# A helical minibinder against a gene transfer agent family protein

The binder covers a largely helical surface on a gene transfer agent family protein from Pseudomonadota, where exposed hydrophobic side chains lie among charged ones, with strands along one side. Two binder helices lie across it. All structures and binding effects here are computed predictions, not experimental findings.

Target: MEARHPSRVAIRREVQMASDATTFRTFFGDRERVLKLNPNLAMELERATGTGISTLSKRVFGAQFYYRDLTETIRLGLIGGGETPERAAELIRTYVTDRPLSEVVPLAAGVLSALMLGSKPDEATPDDA

Starting binder: QEEEEELEELIRKSMKILEEVMKEFTELFDKMDKADDDDDDEETEEEIEELADEGQDAFAELMKTRRKIQKLRIKIAKAQ

Backbone model:
């Protein structure tokens, strides 16, 4: 009866990916992490930055951001991806604070892009030798 | 020595791609704002979707380049 029957694990992964339409998956710091802004965290980001998500996105992609626009987007994204608030703050101190902003902007942009446009399943698996 | 030169070239490439990403997303968001002020029609929605695809493709290339940079930094650090 089964020409092609994916395992329960494969089925769960497929359902999980479909339900996580606004996730940004990236290597952050020491491992692969998921960053996501659920509605409550998105509203908290709006309070922290003083503007709406669409204007915040324009500030970040338009190179008119404040430093806090970047760090709060990433921090709240880490929390939405499963980190505790205390761990997320530590991750920002460890892996963001000392880095050039050209390296930080793509992280915030990825979170906001996923929220604004949705996640694409074309995550690269780049094994360059 | 060669690896450090490769690293600088990759960093330069990533900054160029980042600039392209930011330009494309700025165009996208400006187009979305105009669609909210003007009539939304099928041609405008198709342009927005095409811009979004182009921006997301450029962003994927940026993230791929950043991963190469990270791997090379690890390799250089291990050699020291």
């Amino acid at each position: 009866m089964e020409a092609r029957h994916p395992s329960r694990v494969a089925i769960r992964r497929e359902v999980q990916m479909a339900s996580d339409a606004t996730t940004f998956r990236t290597f952050f710091g020491d491992r692969e992490r998921v960053l996501k802004l659920n509605p409550n965290l998105a509203m908290e980001l709006e309070r922290a930055t003083g503007t709406g998500i669409s204007t915040l996105s324009k500030r970040v992609f338009g190179a008119q951001f404040y430093y806090r626009d970047l760090t709060e987007t990433i921090r709240l994204g880490l929390i939405g991806g499963g980190e505790t608030p205390e761990r997320a703050a530590e991750l920002i101190r460890t892996y963001v604070t000392d880095r050039p902003l050209s390296e930080v902007v793509p992280l915030a942009a990825g979170v906001l892009s996923a929220l604004m446009l949705g996640s694409k399943p074309d995550e690269a698996t780049p094994d360059d030798a | 020595q060669e690896e450090e030169e490769e690293l600088e070239e990759l960093i330069r490439k990533s900054m160029k791609i980042l600039e392209e990403v930011m330009k494309e997303f700025t165009e996208l968001f400006d187009k979305m704002d105009k669609a909210d002020d003007d009539d939304d029609d099928e041609e405008t929605e198709e342009e927005i979707e095409e811009l979004a695809d182009e921006g997301q493709d450029a962003f994927a290339e940026l993230m791929k380049t950043r991963r190469k940079i990270q791997k090379l930094r690890i390799k250089i650090a291990k050699a020291q």

Each design alters the incumbent, the best binder so far, which stays in place unless a design improves on it.

## Contacts along the second helix

Binder Arg73 forms a salt bridge with target Glu103, close to the like charge of target Arg99. The predicted effect of Arg73 to Asn on binding is negative. Asn makes no steady contact, suggesting that the bridge outweighs the repulsion.

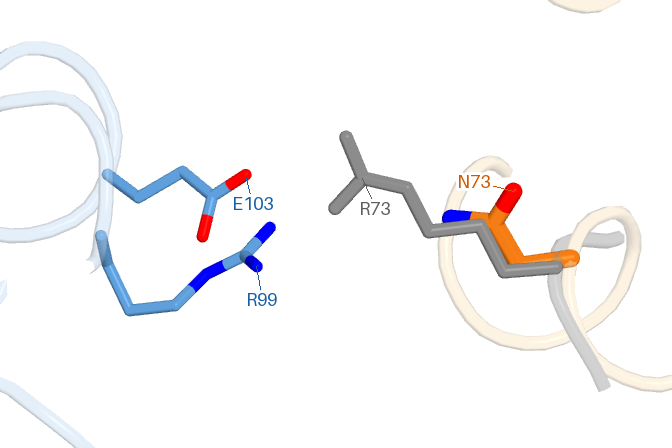
Arg73 to Asn near target Arg99 and Glu103, with the old side chain gray, the new one orange and target residues blue. Only one of the repeated predictions is pictured each time, with dashes for its possible hydrogen bonds; only those that persist from model to model count as bonds in the text.

Binder Ala52 grazes target Leu117. With Ala52 to Ile, predicted binding stays about where it was. Ile packs against Leu117, but binder Gln56 stops doing so, and one contact may simply replace another.

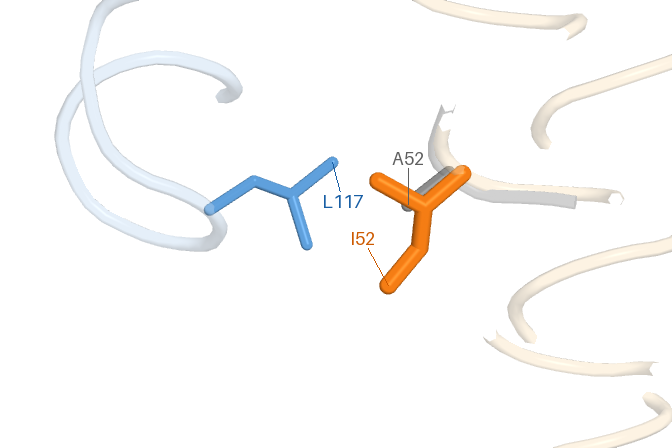
Ala52 to Ile beside target Leu117.

## The patch around target Phe61 and Leu117

Binder Phe29 rests on target Ser57, Lys58, Phe61 and Met116. Between the incumbent and the Phe29 to Tyr variant, the better predicted binder is the incumbent, by far. Tyr keeps those partners, though binder Phe59 loses target Pro106. The contacts hardly explain the drop; perhaps the hydroxyl is poorly accommodated.

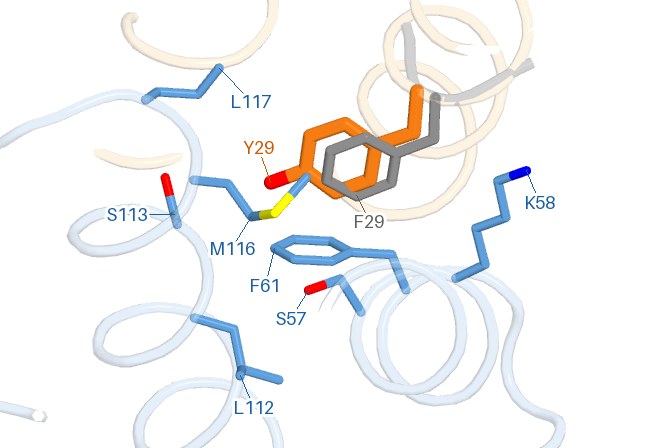
Phe29 to Tyr among target Ser57, Lys58, Phe61 and Met116.

Binder Phe25 packs on target Phe61, Ser113 and Leu117, while binder Gln56 touches target Leu117 and Lys120 and hydrogen-bonds to the Gly118 backbone. Predicted binding after Phe25 to Val and Gln56 to Glu is far weaker. No reliable bound arrangement emerges. Losing the ring or the amide could each be responsible.

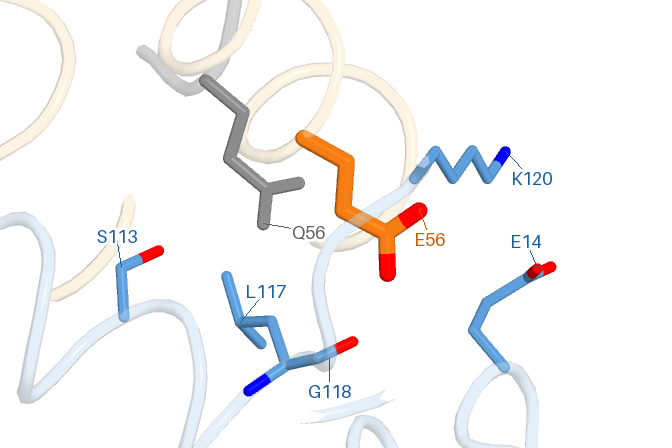
Gln56 to Glu near target Leu117, Gly118 and Lys120.

## Around target Phe27 and the Glu103 helix

Binder Met15 skims target Ser102, and binder Gln70 lies against target Phe27. The computed effect of Met15 to Leu with Gln70 to Ala is positive, and this design becomes the incumbent. Both contacts persist, leaving the gain unexplained. Leu and Ala both favor helices, so the pair might steady the binder.

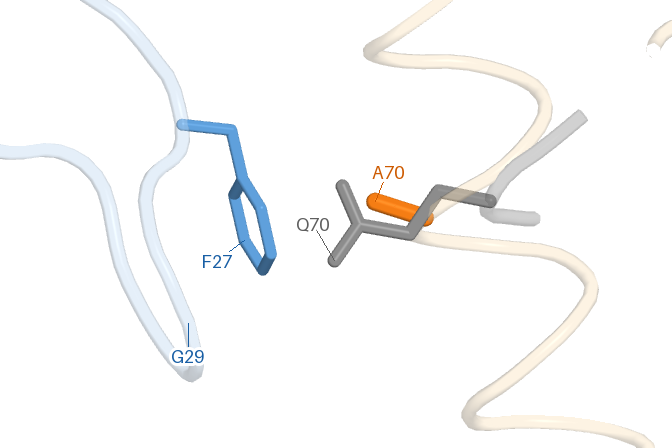
Gln70 to Ala near target Phe27.

Binder Ala60 barely reaches target Glu123; binder Arg66 hydrogen-bonds to the backbone of target Glu103 and packs on Pro106 and Leu107. With Ala60 to Glu and Arg66 to Asn, predicted binding gets much worse. Glu bridges to target Lys120, but Asn only brushes Pro106, and binder Met22, Leu28 and Gln56 lose contacts. The new bridge apparently cannot offset the lost packing.

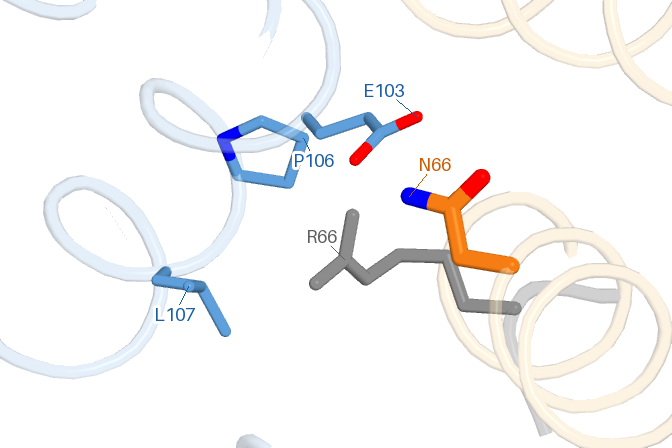
Arg66 to Asn beside target Glu103, Pro106 and Leu107.

Binder Leu62 shares target Pro106 with Arg66. Of the incumbent and a variant carrying Leu62 to Met and Arg66 to Glu, the incumbent is expected to bind far better. Met retains Pro106, whereas Glu has no lasting partner. Repulsion from target Glu103 is plausible, although neither change is tested alone.

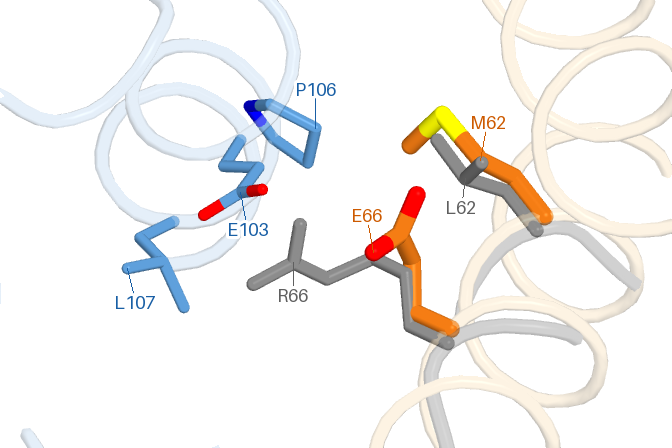
Arg66 to Glu and Leu62 to Met near target Glu103, Pro106 and Leu107.

## Both flanks of the hydrophobic surface

Binder Met22 touches target Phe61, Ala63 and Val105. Modelled binding after Met22 to Tyr is much weaker. Tyr trades Phe61 for target Phe65, while binder Leu18, Val21 and Phe25 each lose a contact. The rigid ring probably unseats the first helix where flexible Met fits.

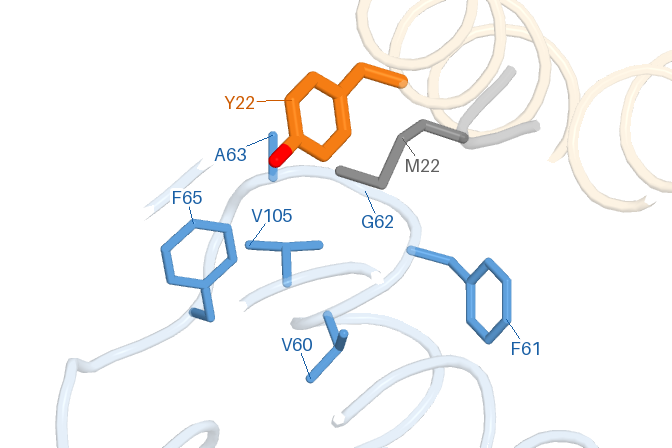
Met22 to Tyr among target Phe61, Ala63, Phe65 and Val105.

Binder Asp33 pairs with target Lys58, and binder Ala70 touches target Phe27. The predicted effect of Asp33 to Gly with Ala70 to Leu is negative. Leu still meets Phe27, but the salt bridge disappears. That loss, or glycine's tendency to loosen helices, may matter, though Leu could contribute.

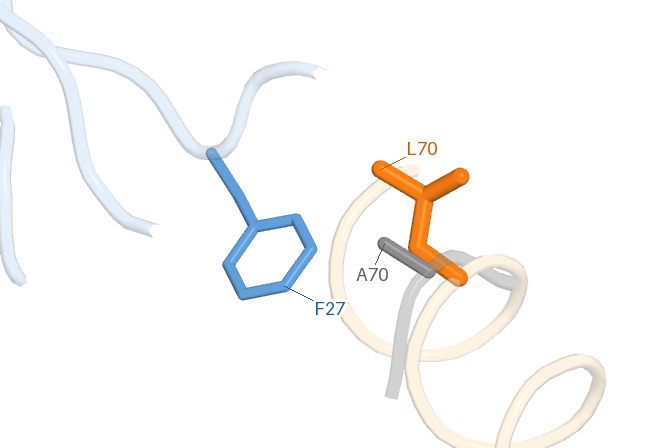
Ala70 to Leu against target Phe27.

Another design alters binder Ala60, marginally touching target Glu123, and Arg66, on target Glu103, Pro106 and Leu107. When it comes to Ala60 to Gln with Arg66 to Pro, computed binding gets far worse. Gln finds no stable partner, and Pro touches only target Phe27. Proline lacks a backbone NH and may distort the second helix.

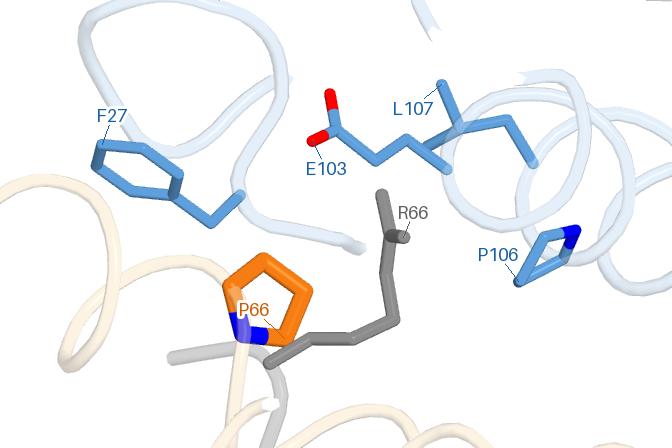
Arg66 to Pro near target Phe27, Glu103, Pro106 and Leu107.

## Between target Phe61 and Leu117

In the incumbent, binder Phe25 spans target Phe61 and Leu117. Of the incumbent and the Phe25 to Leu variant, the predictions strongly prefer the incumbent. Leu reaches only Phe61. Binder Val21 and Gln56 lose packing, although Gln56 gains a hydrogen bond to the target Gly118 backbone. An aromatic ring's reach seems necessary here.

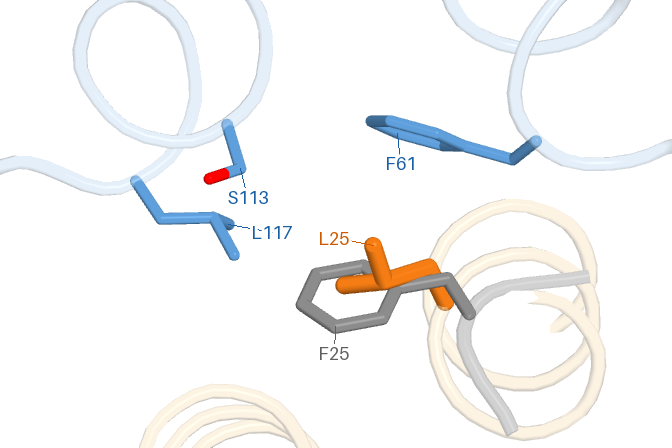
Phe25 to Leu near target Phe61, Ser113 and Leu117.

Binder Leu28 joins Phe25 in covering target Leu117. Expected binding after Phe25 to Ile and Leu28 to Glu is far weaker, and the model cannot place the binder confidently. Removing the ring while putting a charge beside Leu117 plausibly spoils this hydrophobic patch.

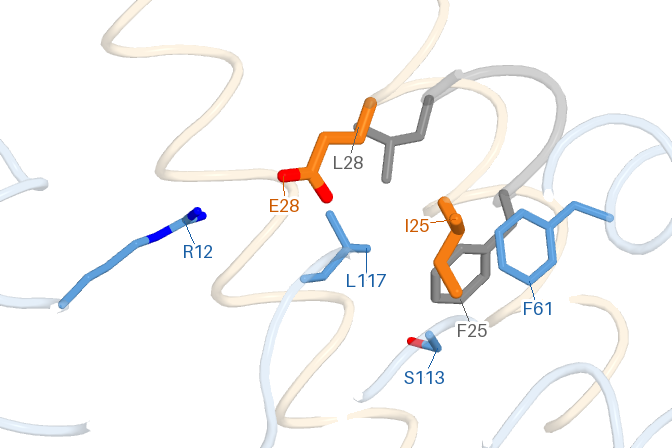
Phe25 to Ile and Leu28 to Glu near target Phe61, Ser113 and Leu117.

## Between target Phe24 and Pro106

Binder Met63 packs on target Phe24, a helical turn from Arg66 on target Glu103, Pro106 and Leu107. The modelled effect of Met63 to Trp with Arg66 to Trp is strongly negative. Trp63 adds Pro106, and Trp66 touches Glu103 and Leu107 and hydrogen-bonds to the target Phe27 backbone. Yet binder Leu18 and Leu28 lose contacts, suggesting that the added bulk shifts the binder.

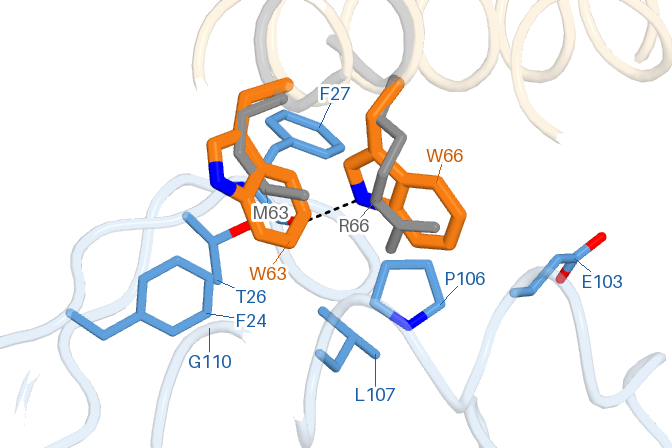
Met63 to Trp and Arg66 to Trp near target Phe24, Phe27, Glu103, Pro106 and Leu107.

Binder Phe59 covers target Phe24, Ala109 and Gly110, and Arg66 holds its backbone bond to target Glu103. With Phe59 to Leu and Arg66 to Leu, predicted binding is about unchanged. Leu59 touches the target only lightly, and Leu66 keeps Pro106. Binder Gln56 gains hydrogen bonds to target Ser113 and the Gly118 backbone, and binder Arg67 packs on target Phe27. These gains may compensate, so neither original residue appears indispensable.

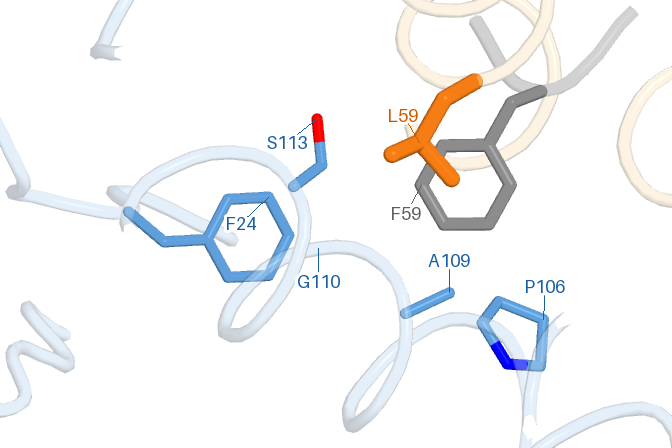
Phe59 to Leu near target Phe24, Pro106, Ala109, Gly110 and Ser113.

## On either side of target Phe61

Binder Met22 (on target Phe61, Ala63 and Val105) and Phe29 (on target Ser57, Lys58, Phe61 and Met116) lie two turns apart. Against a variant with Met22 to Arg and Phe29 to Ile, the incumbent is much the better predicted binder. Arg keeps only Ala63, and Ile only Lys58 and Phe61. Binder Val21 and Phe25 also lose packing, so thinner hydrophobic coverage is the likely cause.

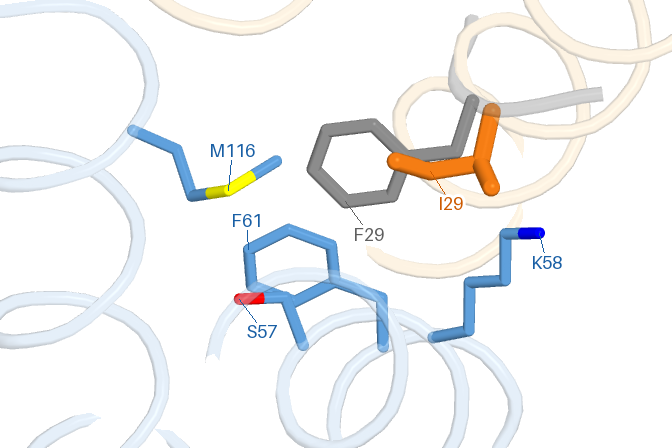
Phe29 to Ile near target Ser57, Lys58, Phe61 and Met116.

Binder Phe29 adjoins target Lys58 and Phe61, while Arg66 adjoins target Glu103 and Pro106. Computed binding after Phe29 to Lys and Arg66 to Lys is far weaker, with no dependable bound structure. Replacing a ring with a positive charge beside Lys58 is a likely liability, though the two changes cannot be separated.

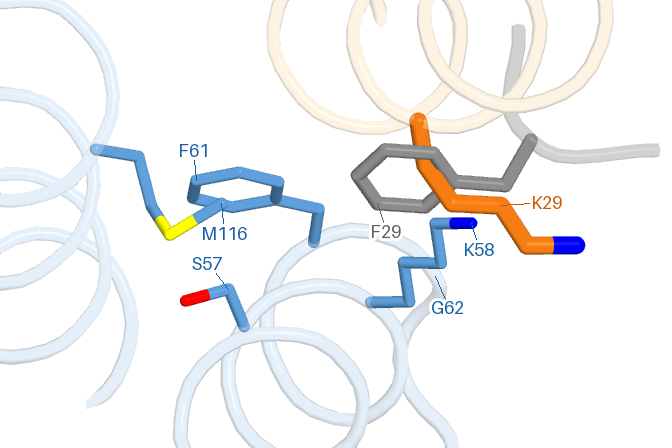
Phe29 to Lys near target Ser57, Lys58, Phe61 and Met116.

## Along the target helix from Glu103 to Leu117

Binder Arg73 still bridges to target Glu103, near Arg99. The predicted effect of Arg73 to Gln is negative. Although longer than Asn, Gln also lacks a steady contact, which points to the value of arginine's charge and reach.

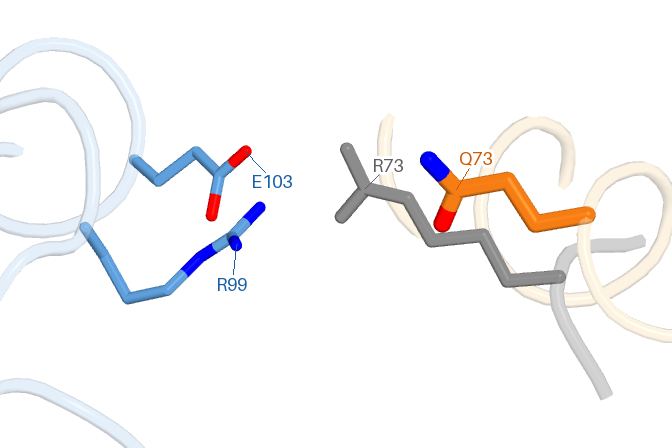
Arg73 to Gln near target Arg99 and Glu103.

Binder Phe25 lies on target Phe61 and Leu117. With Phe25 to Tyr, predicted binding gets better, giving a new incumbent. Tyr keeps both partners and also packs against and hydrogen-bonds to target Ser113, while binder Gln56 bonds to the target Gly118 backbone. The hydroxyl probably helps because it finds a polar partner without sacrificing the ring's packing.

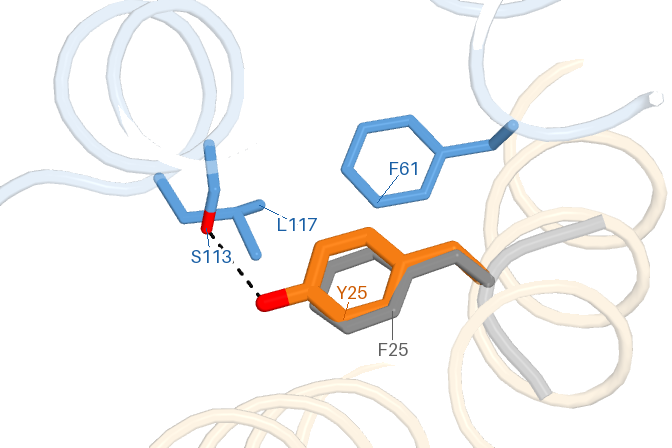
Phe25 to Tyr among target Phe61, Ser113 and Leu117.

Binder Arg66 now packs on target Pro106 and bonds to the Glu103 backbone. Of the incumbent and the Arg66 to Tyr variant, the better predicted binder is the incumbent. Tyr packs on target Glu103 and Leu107 without that bond. Binder Ile74 gains target Phe27, but binder Leu18 and Met22 lose contacts, suggesting that the ring disturbs the fit.

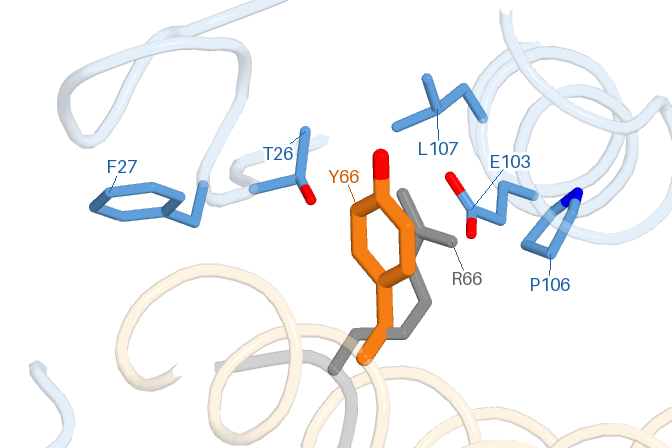
Arg66 to Tyr near target Phe27, Glu103, Pro106 and Leu107.

## What the target asks of a binder

The best design carries Met15 to Leu, Phe25 to Tyr and Gln70 to Ala. It is predicted to bind far better than the starting binder, with a confidently modelled interface.

Final binder: QEEEEELEELIRKSLKILEEVMKEYTELFDKMDKADDDDDDEETEEEIEELADEGQDAFAELMKTRRKIAKLRIKIAKAQ

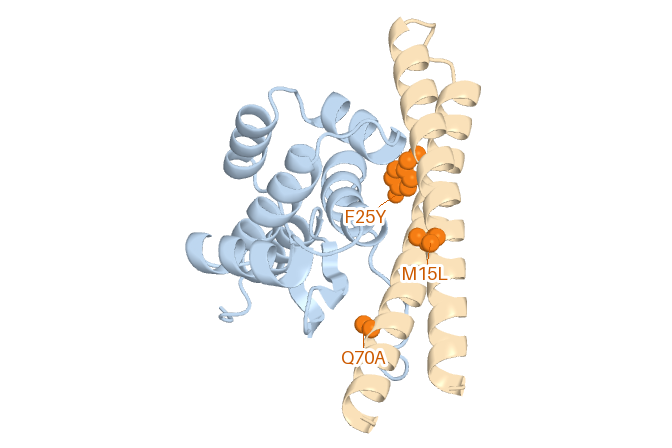
The final complex, with the target pale blue, the binder pale orange and side chains that differ from the start as orange spheres.

The predictions favor close hydrophobic coverage of target Phe61 and Leu117: flexible Met at binder position 22, an aromatic ring at 25, preferably Tyr reaching target Ser113, and Phe at 29, supported by Leu28. At the margins, they favor binder Arg73 against target Glu103 and, less certainly, Asp33 against target Lys58. Binder Leu15 and Ala70 are favored as a pair. Arg suits binder position 66, although Leu is tolerated together with Leu59.

The predictions disfavor aliphatic replacements at binder position 25, Tyr at 22 or 29, and neutral amides at 73. Bulky rings at 66 also fare poorly, as do paired changes that introduce proline into the second helix or charge into the hydrophobic patch. Added contacts appear worthwhile only when the existing packing survives.